Side-chain swaps in a minibinder against a MarR family regulator

The target is a MarR family transcriptional regulator from Arthrobacter.

Target sequence: MEIAEGPDGTEFDRAIEVLEEQTSVLWRRERTTSHSLAKTVHPEMEPAAYGILTLLQREGSLRATDIAHSIGVGKPSVSRQLAGLERLGLVSRQLDPDDARSQRVVLTPLGKQQLTTAQTGRRTAFTDLMRSWKPEDVASLGSLIARLNSTYTKDTW

Starting binder sequence: SLKIYEEIMEDLKELAKMIREGASPEELVALVDEIIAKAEEAGDDQLVDDLEEVKDHIQKEQEEFAKEMTNFLLFGVFLRIIRLRRSQ

Computed backbone of the complex, before any changes:
């Protein structure tokens, strides 16, 4: 995309305006997708709890306090979300192998299965959406988004 | 104006911090309402709508979504400030 220069503007300023607009559009579309993705895991699941499931998938097991630190929300919120996920059979608690008096949260077999199904569905949808794009353009977009994510941190604003 | 967006940015940073620290929904909503008033003063209808959704997430105890949306709004406001500063 080429950005035209104006008498009082710069190419950078116009690029920032486009970026602001397009990231806003993209975020709104992705939010809708994310809410429906959580319902694919379980129709009664709180959409906000989806991040806990993916964190446990990556880490295997975590104490509730470790989950709160990783997600970046308060412990009461994590406790409510974990109780909901446990009620739905998606997570369970097991004894900490390093300390028999404490517990770690893990995905259940149902939780693993349902999360994988949702993730596969999303990957299929992305593949279908991007089918007309050249593979190199898809890779470039991914690299630029990754670069943007590494530039953005909530502590640098 | 630039000034109001700078105030909004600082308030959004505080909101993100309060969410991380586990502040009560009542405390969070109070700050969001203050930010909404500033967004209304700025005439930024889209930001008002987005902040109303953040409030809805907080009231539904969906703090992770509120946090994610707050961080997204910080990014958008930051870009707006960059553009406004360069146009002076």
């Amino acid at each position: 995309m080429e950005i035209a220069e104006g008498p009082d503007g710069t190419e950078f300023d116009r690029a920032i305006e486009v970026l602001e607009e397009q990231t806003s559009v993209l975020w709104r579309r992705e939010r809708t997708t994310s809410h429906s993705l959580a319902k694919t895991v379980h129709p009664e699941m709180e959409p906000a709890a989806y991040g806990i499931l993916t964190l446990l998938q990556r880490e295997g097991s975590l104490r509730a306090t470790d989950i709160a630190h990783s997600i970046g929300v308060g412990k009461p919120s994590v406790s409510r979300q974990l109780a909901g996920l446990e009620r739905l059979g998606l997570v369970s608690r097991q004894l900490d192998p390093d300390d028999a008096r404490s517990q770690r949260v893990v995905l259940t077999p149902l939780g693993k299965q349902q999360l994988t199904t949702a993730q596969t569905g999303r990957r299929t949808a992305f593949t279908d959406l991007m089918r007309s794009w050249k593979p190199e353009d898809v890779a470039s977009l991914g690299s630029l988004i990754a670069r943007l994510n590494s530039t953005y941190t909530k502590d640098t604003w | 104006s630039l000034k109001i967006y700078e105030e909004i940015m600082e308030d959004l940073k505080e909101l993100a911090k309060m969410i991380r620290e586990g502040a009560s929904p009542e405390e969070l909503v109070a700050l969001v309402d203050e930010i909404i008033a500033k967004a209304e003063e700025a005439g930024d209808d889209q930001l008002v709508d987005d902040l109303e959704e953040v409030k809805d997430h907080i009231q539904k105890e969906q703090e992770e979504f509120a946090k994610e949306m707050t961080n997204f709004l910080l990014f958008g406001v930051f870009l707006r400030i960059i553009r406004l500063r360069r146009s002076q």

All structures and binding effects described here are computed predictions, not laboratory measurements.

The first design carries the binder swaps E61->G and K67->N and scores above the starting sequence. On helix 4, N67 keeps the lysine's hydrogen bond to the backbone of target I71 and its packing against G72, but no longer meets V73. Loop residue 61 only grazes target R80 in either form. These contacts do not explain the gain. The design becomes the parent sequence, on which further swaps are made and judged.

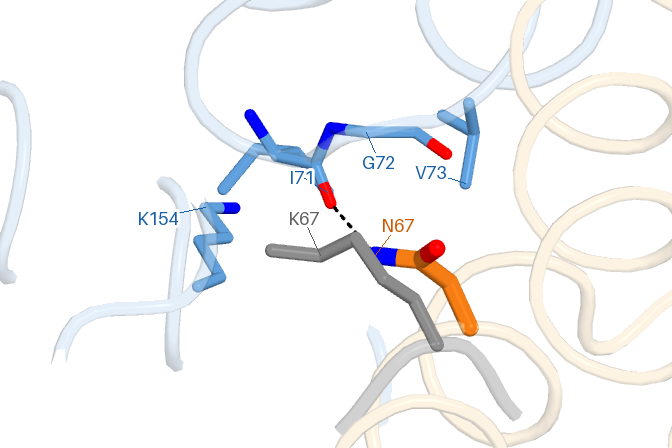
K67->N near target I71, G72 and V73, with the old side chain gray, the new one orange and target residues blue. Throughout, dashed lines are the polar contacts of just the one model drawn; the text follows the consensus of the predictions, so the two can differ.

With F72->R and R86->T, both on helix 4, the design ranks worse and is set aside. In the parent sequence, F72 rests against target S24 and W27, while R86 contacts target F12 and forms a salt bridge with D13. The variant cannot be placed reliably, so losing either set of contacts could be responsible.

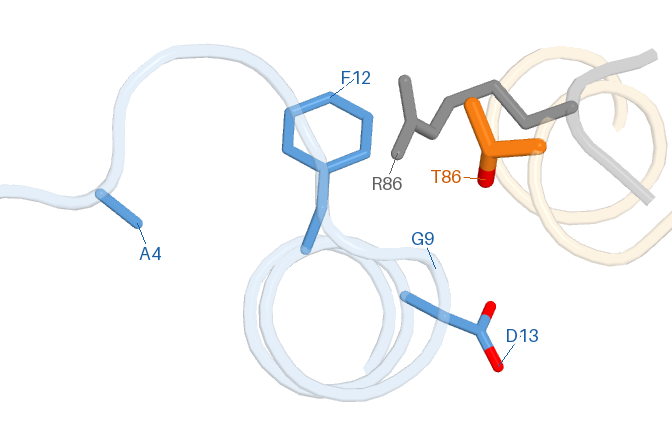
R86->T near target F12 and D13.

Combining F65->L and M69->E on helix 4 gives a poorer predicted binder, and neither swap is kept. Binder F65 lies against target H35, P47 and A48, and binder M69 against target W27. The new binding geometry is uncertain, although a charged glutamate may suit the tryptophan surface less well than methionine does.

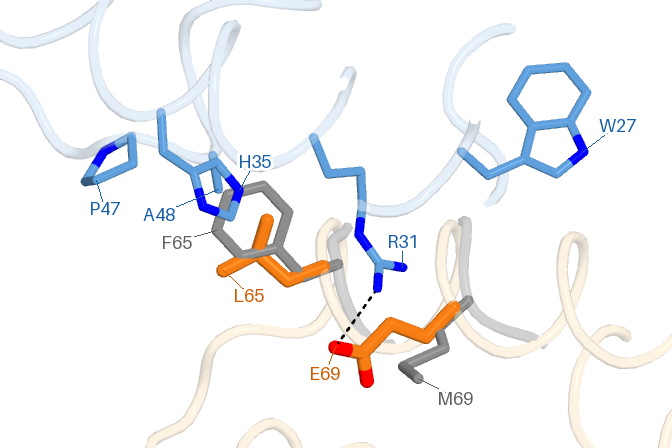
F65->L and M69->E near target W27, H35, P47 and A48.

Together, N67->M, E68->I and F72->T are predicted to weaken binding, so the parent sequence stands. They remove an amide that bonds to the backbone of target I71, a glutamate that brushes target W27, and a ring covering target S24 and W27. No dependable pose emerges, and the three effects cannot be separated.

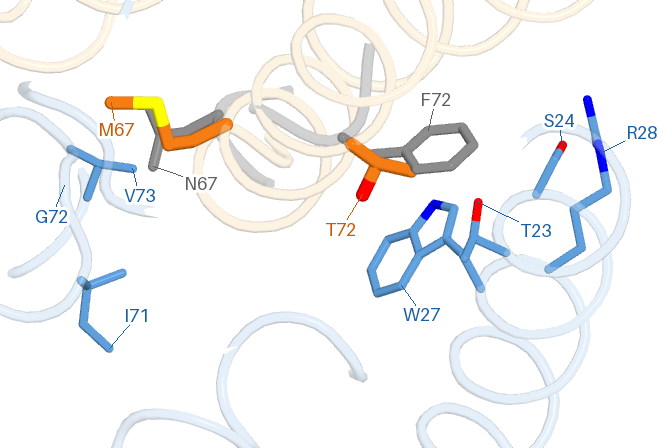
N67->M and F72->T near target S24, W27, I71 and G72.

The design with E64->P and F65->L scores far above the parent sequence and replaces it. P64 retains the glutamate's contacts with target A48 and I71 and adds V73, while L65 keeps target P47 and A48 but loses H35. Elsewhere, binder H57 gains packing and a hydrogen bond with target R31, and the backbone of binder N71 bonds to target Y152. Proline plausibly suits both the first turn of helix 4 and this nonpolar patch, though it is not tested alone.

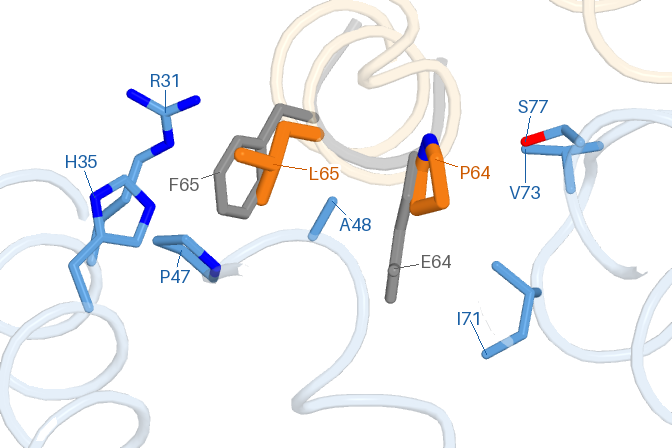
E64->P and F65->L near target H35, P47, A48, I71 and V73.

Introducing R20->K and F72->W leaves the ranking about the same, and the parent sequence is retained. On helix 1, K20 still touches target G72 and adds a backbone hydrogen bond to G74. W72 covers target S24 and W27, as phenylalanine does, but gives up a contact with R28. Binder E53 gains a salt bridge to target R28 while binder R86 loses its bridge to target D13, so gains and losses may cancel.

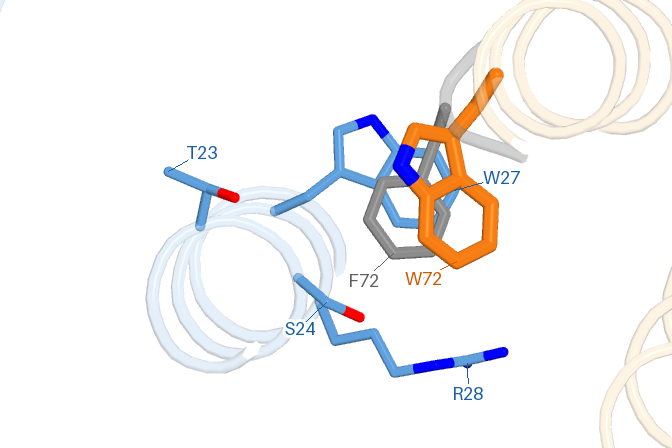
F72->W near target S24, W27 and R28.

Pairing F72->W with F75->V scores about level with the parent sequence, which stays in place. W72 again sits against target S24 and W27. On helix 4, the smaller V75 keeps target Y152 but exchanges T23 and L148 for W157. Position 72 thus appears to tolerate a larger ring, and position 75 a smaller nonpolar group.

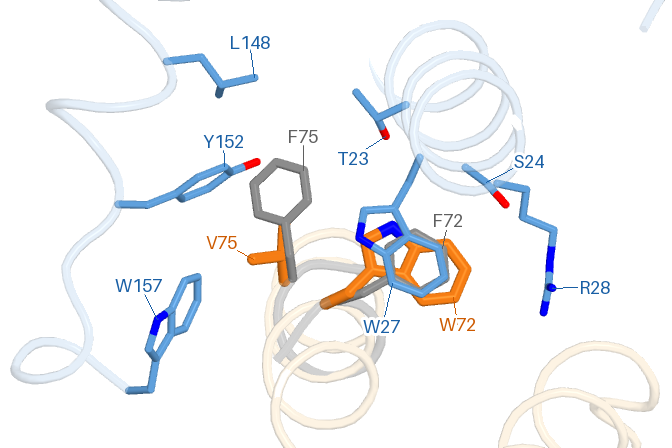
F72->W and F75->V near target S24, W27, L148, Y152 and W157.

The swaps H57->Q and I82->E make little difference to predicted binding and are not carried forward. On helix 3, Q57 loses the histidine's hydrogen bond to target R31, but binder E68 forms a salt bridge with that arginine, perhaps compensating. Binder I82 only skims target F12 and I16, and E82 makes no lasting contact.

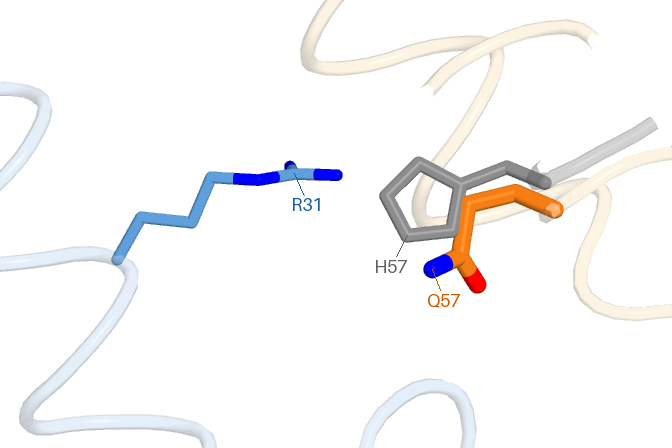
H57->Q beside target R31.

A design carrying I19->L, H57->D and G61->E is a better predicted binder and becomes the parent sequence. D57 replaces the histidine's contacts with a salt bridge to target R31, which binder E68 and M69 now also reach. The restored E61 keeps a backbone hydrogen bond to target Q81 and adds packing and a salt bridge with target R80. On helix 1, L19 preserves the backbone bond to target G74 but loses contact with V73. Charge pairing with the arginines is a likely contributor, although no swap is isolated.

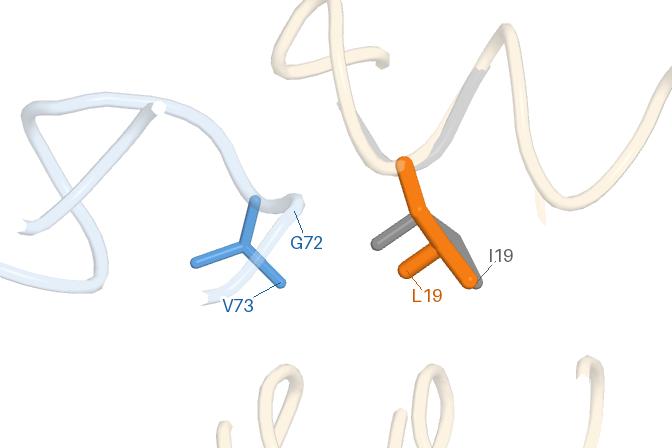
I19->L near target G72 and V73.

With P64->H, E68->W and I82->M, the design ranks far worse and is dropped. The swaps remove the proline lying against target A48, I71 and V73 and the glutamate paired with target R31, whereas binder I82 has no stable contact to lose. The variant's placement is unresolved, but bulky rings may fit poorly at positions 64 and 68.

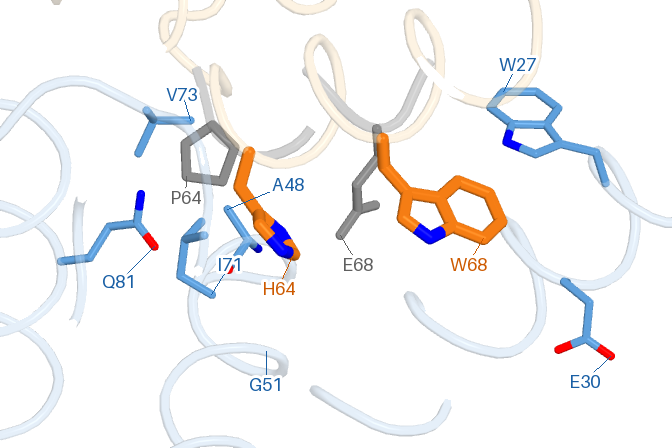
P64->H and E68->W near target W27, A48, I71 and V73.

The combination of M69->R and F72->Y scores below the parent sequence and is not adopted. Y72 keeps the phenylalanine's contacts, reaches target T23 and hydrogen bonds to S24. R69 still lies against target W27 and R31 but brings positive charge close to R28 and R31, and binder E53 and E68 lose their salt bridges to target R31. Repulsion probably outweighs the tyrosine's added bonds.

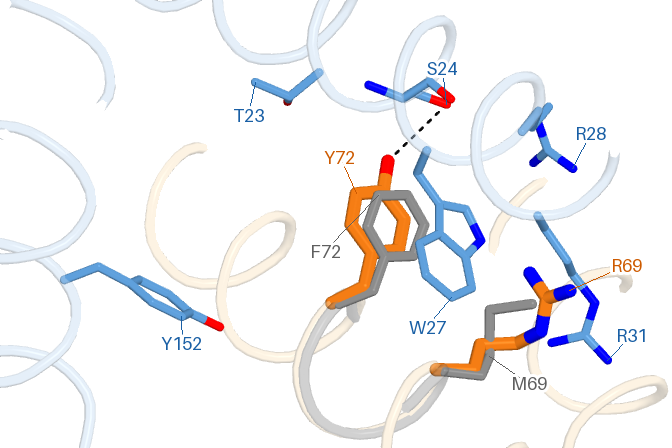
M69->R and F72->Y near target S24, W27, R28 and R31.

Making L19->I and L65->A is predicted to weaken binding, leaving the parent sequence unchanged. I19 regains contact with target V73. However, A65 scarcely reaches target A48, whereas the parent's leucine spans H35, P47 and A48. Binder E68 and M69 also lose contacts with target R31. Alanine may be too small for this patch.

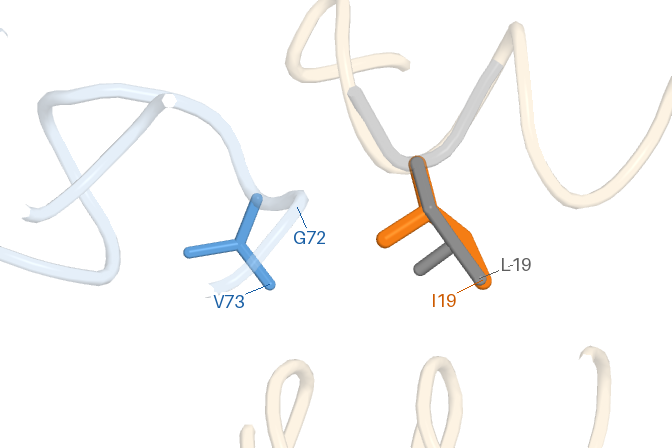
L19->I near target G72 and V73.

The design bearing E61->I and S87->R is a far poorer predicted binder and is discarded. Isoleucine cannot reproduce the salt bridge between binder E61 and target R80, while binder S87, at the end of helix 4, has no persistent target contact. The lost charge is a plausible cause, but without a trustworthy pose an effect of the new arginine cannot be excluded.

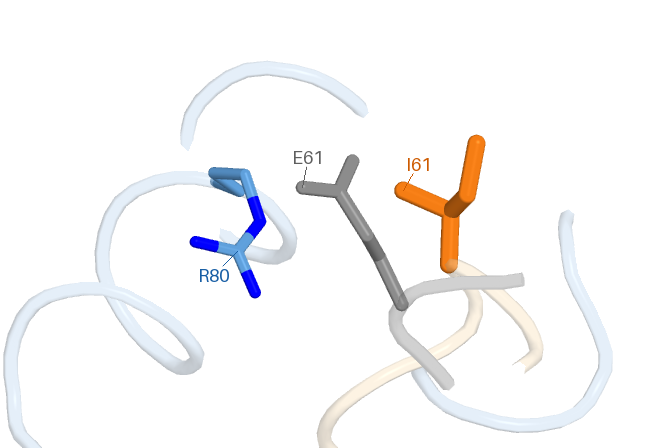
E61->I beside target R80, with the variant laid onto the earlier design's pose.

Swapping E61->G and M69->E ranks worse, so the parent sequence is kept. G61 retains the backbone bond to target Q81 but loses the packing and salt bridge with target R80. E69 touches target W27 but not R31, despite their opposite charges, and binder E68 loses its bridge to that arginine. Either swap could account for the decline.

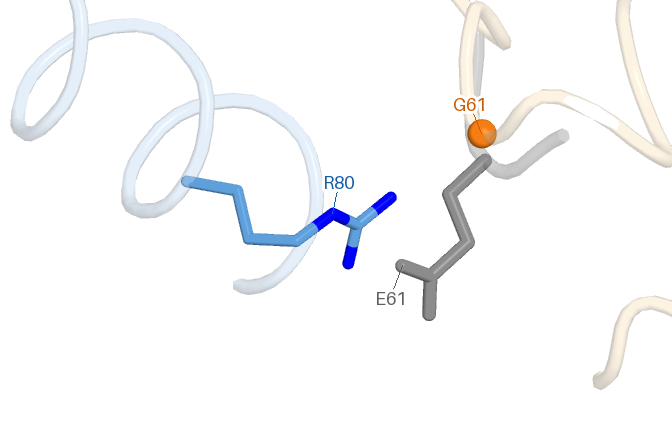
E61->G beside target R80.

With N67->D and G76->Y, the design scores far below the parent sequence and is rejected. D67 still meets target G72 and V73 but loses the hydrogen bond to the I71 backbone, presumably because aspartate lacks the amide donor. On helix 4, Y76 presses against target E20, which glycine hardly reaches. The missing bond, the added bulk or both may be responsible.

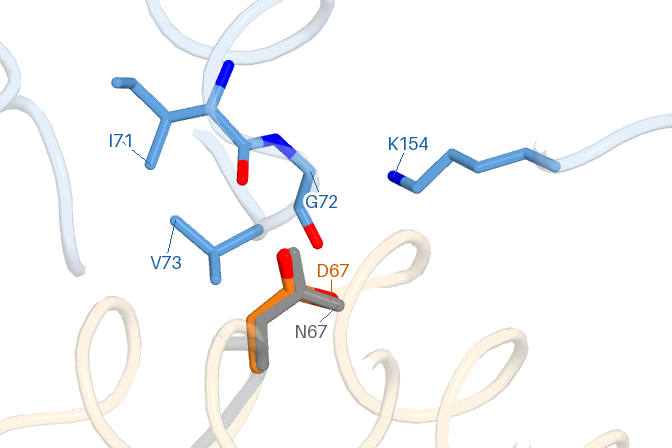
N67->D near target I71, G72 and V73.

The best design overall carries I19->L, H57->D, E64->P, F65->L and K67->N, and ranks far better than the start, with a confidently predicted interface.

Final binder sequence: SLKIYEEIMEDLKELAKMLREGASPEELVALVDEIIAKAEEAGDDQLVDDLEEVKDDIQKEQEPLANEMTNFLLFGVFLRIIRLRRSQ

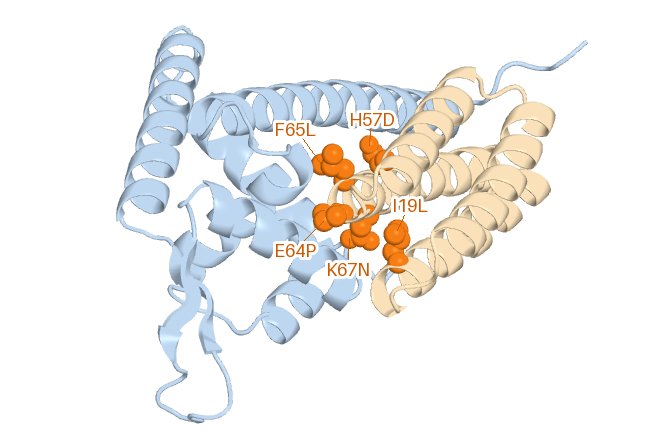
The final complex, with the target pale blue, the binder pale orange and side chains that differ from the start as orange spheres.

Against this target, the predictions favor an interface carried mainly by binder helix 4, although every preference is inferred from combined swaps. They favor proline at 64 and a sizeable nonpolar residue at 65 around target A48, and asparagine at 67 to bond with the backbone of target I71. Methionine at 69 and phenylalanine or tryptophan at 72 suit the surface around target W27. Acidic binder residues at 50, 53, 57, 61, 63 and 68 complement target R28, R31 and R80. Binder M9, K13, L74 and F78 against target W157, and binder R80 and R83 paired with target E20 and E17, extend the modelled interface but are never varied. The predictions disfavor designs that put either charge at 69, remove the ring at 72, shrink 65 to alanine or strip the acid from 61 in the best design. Aspartate at 67 and bulky rings at 64, 68 or 76 likewise appear only in much poorer predicted binders.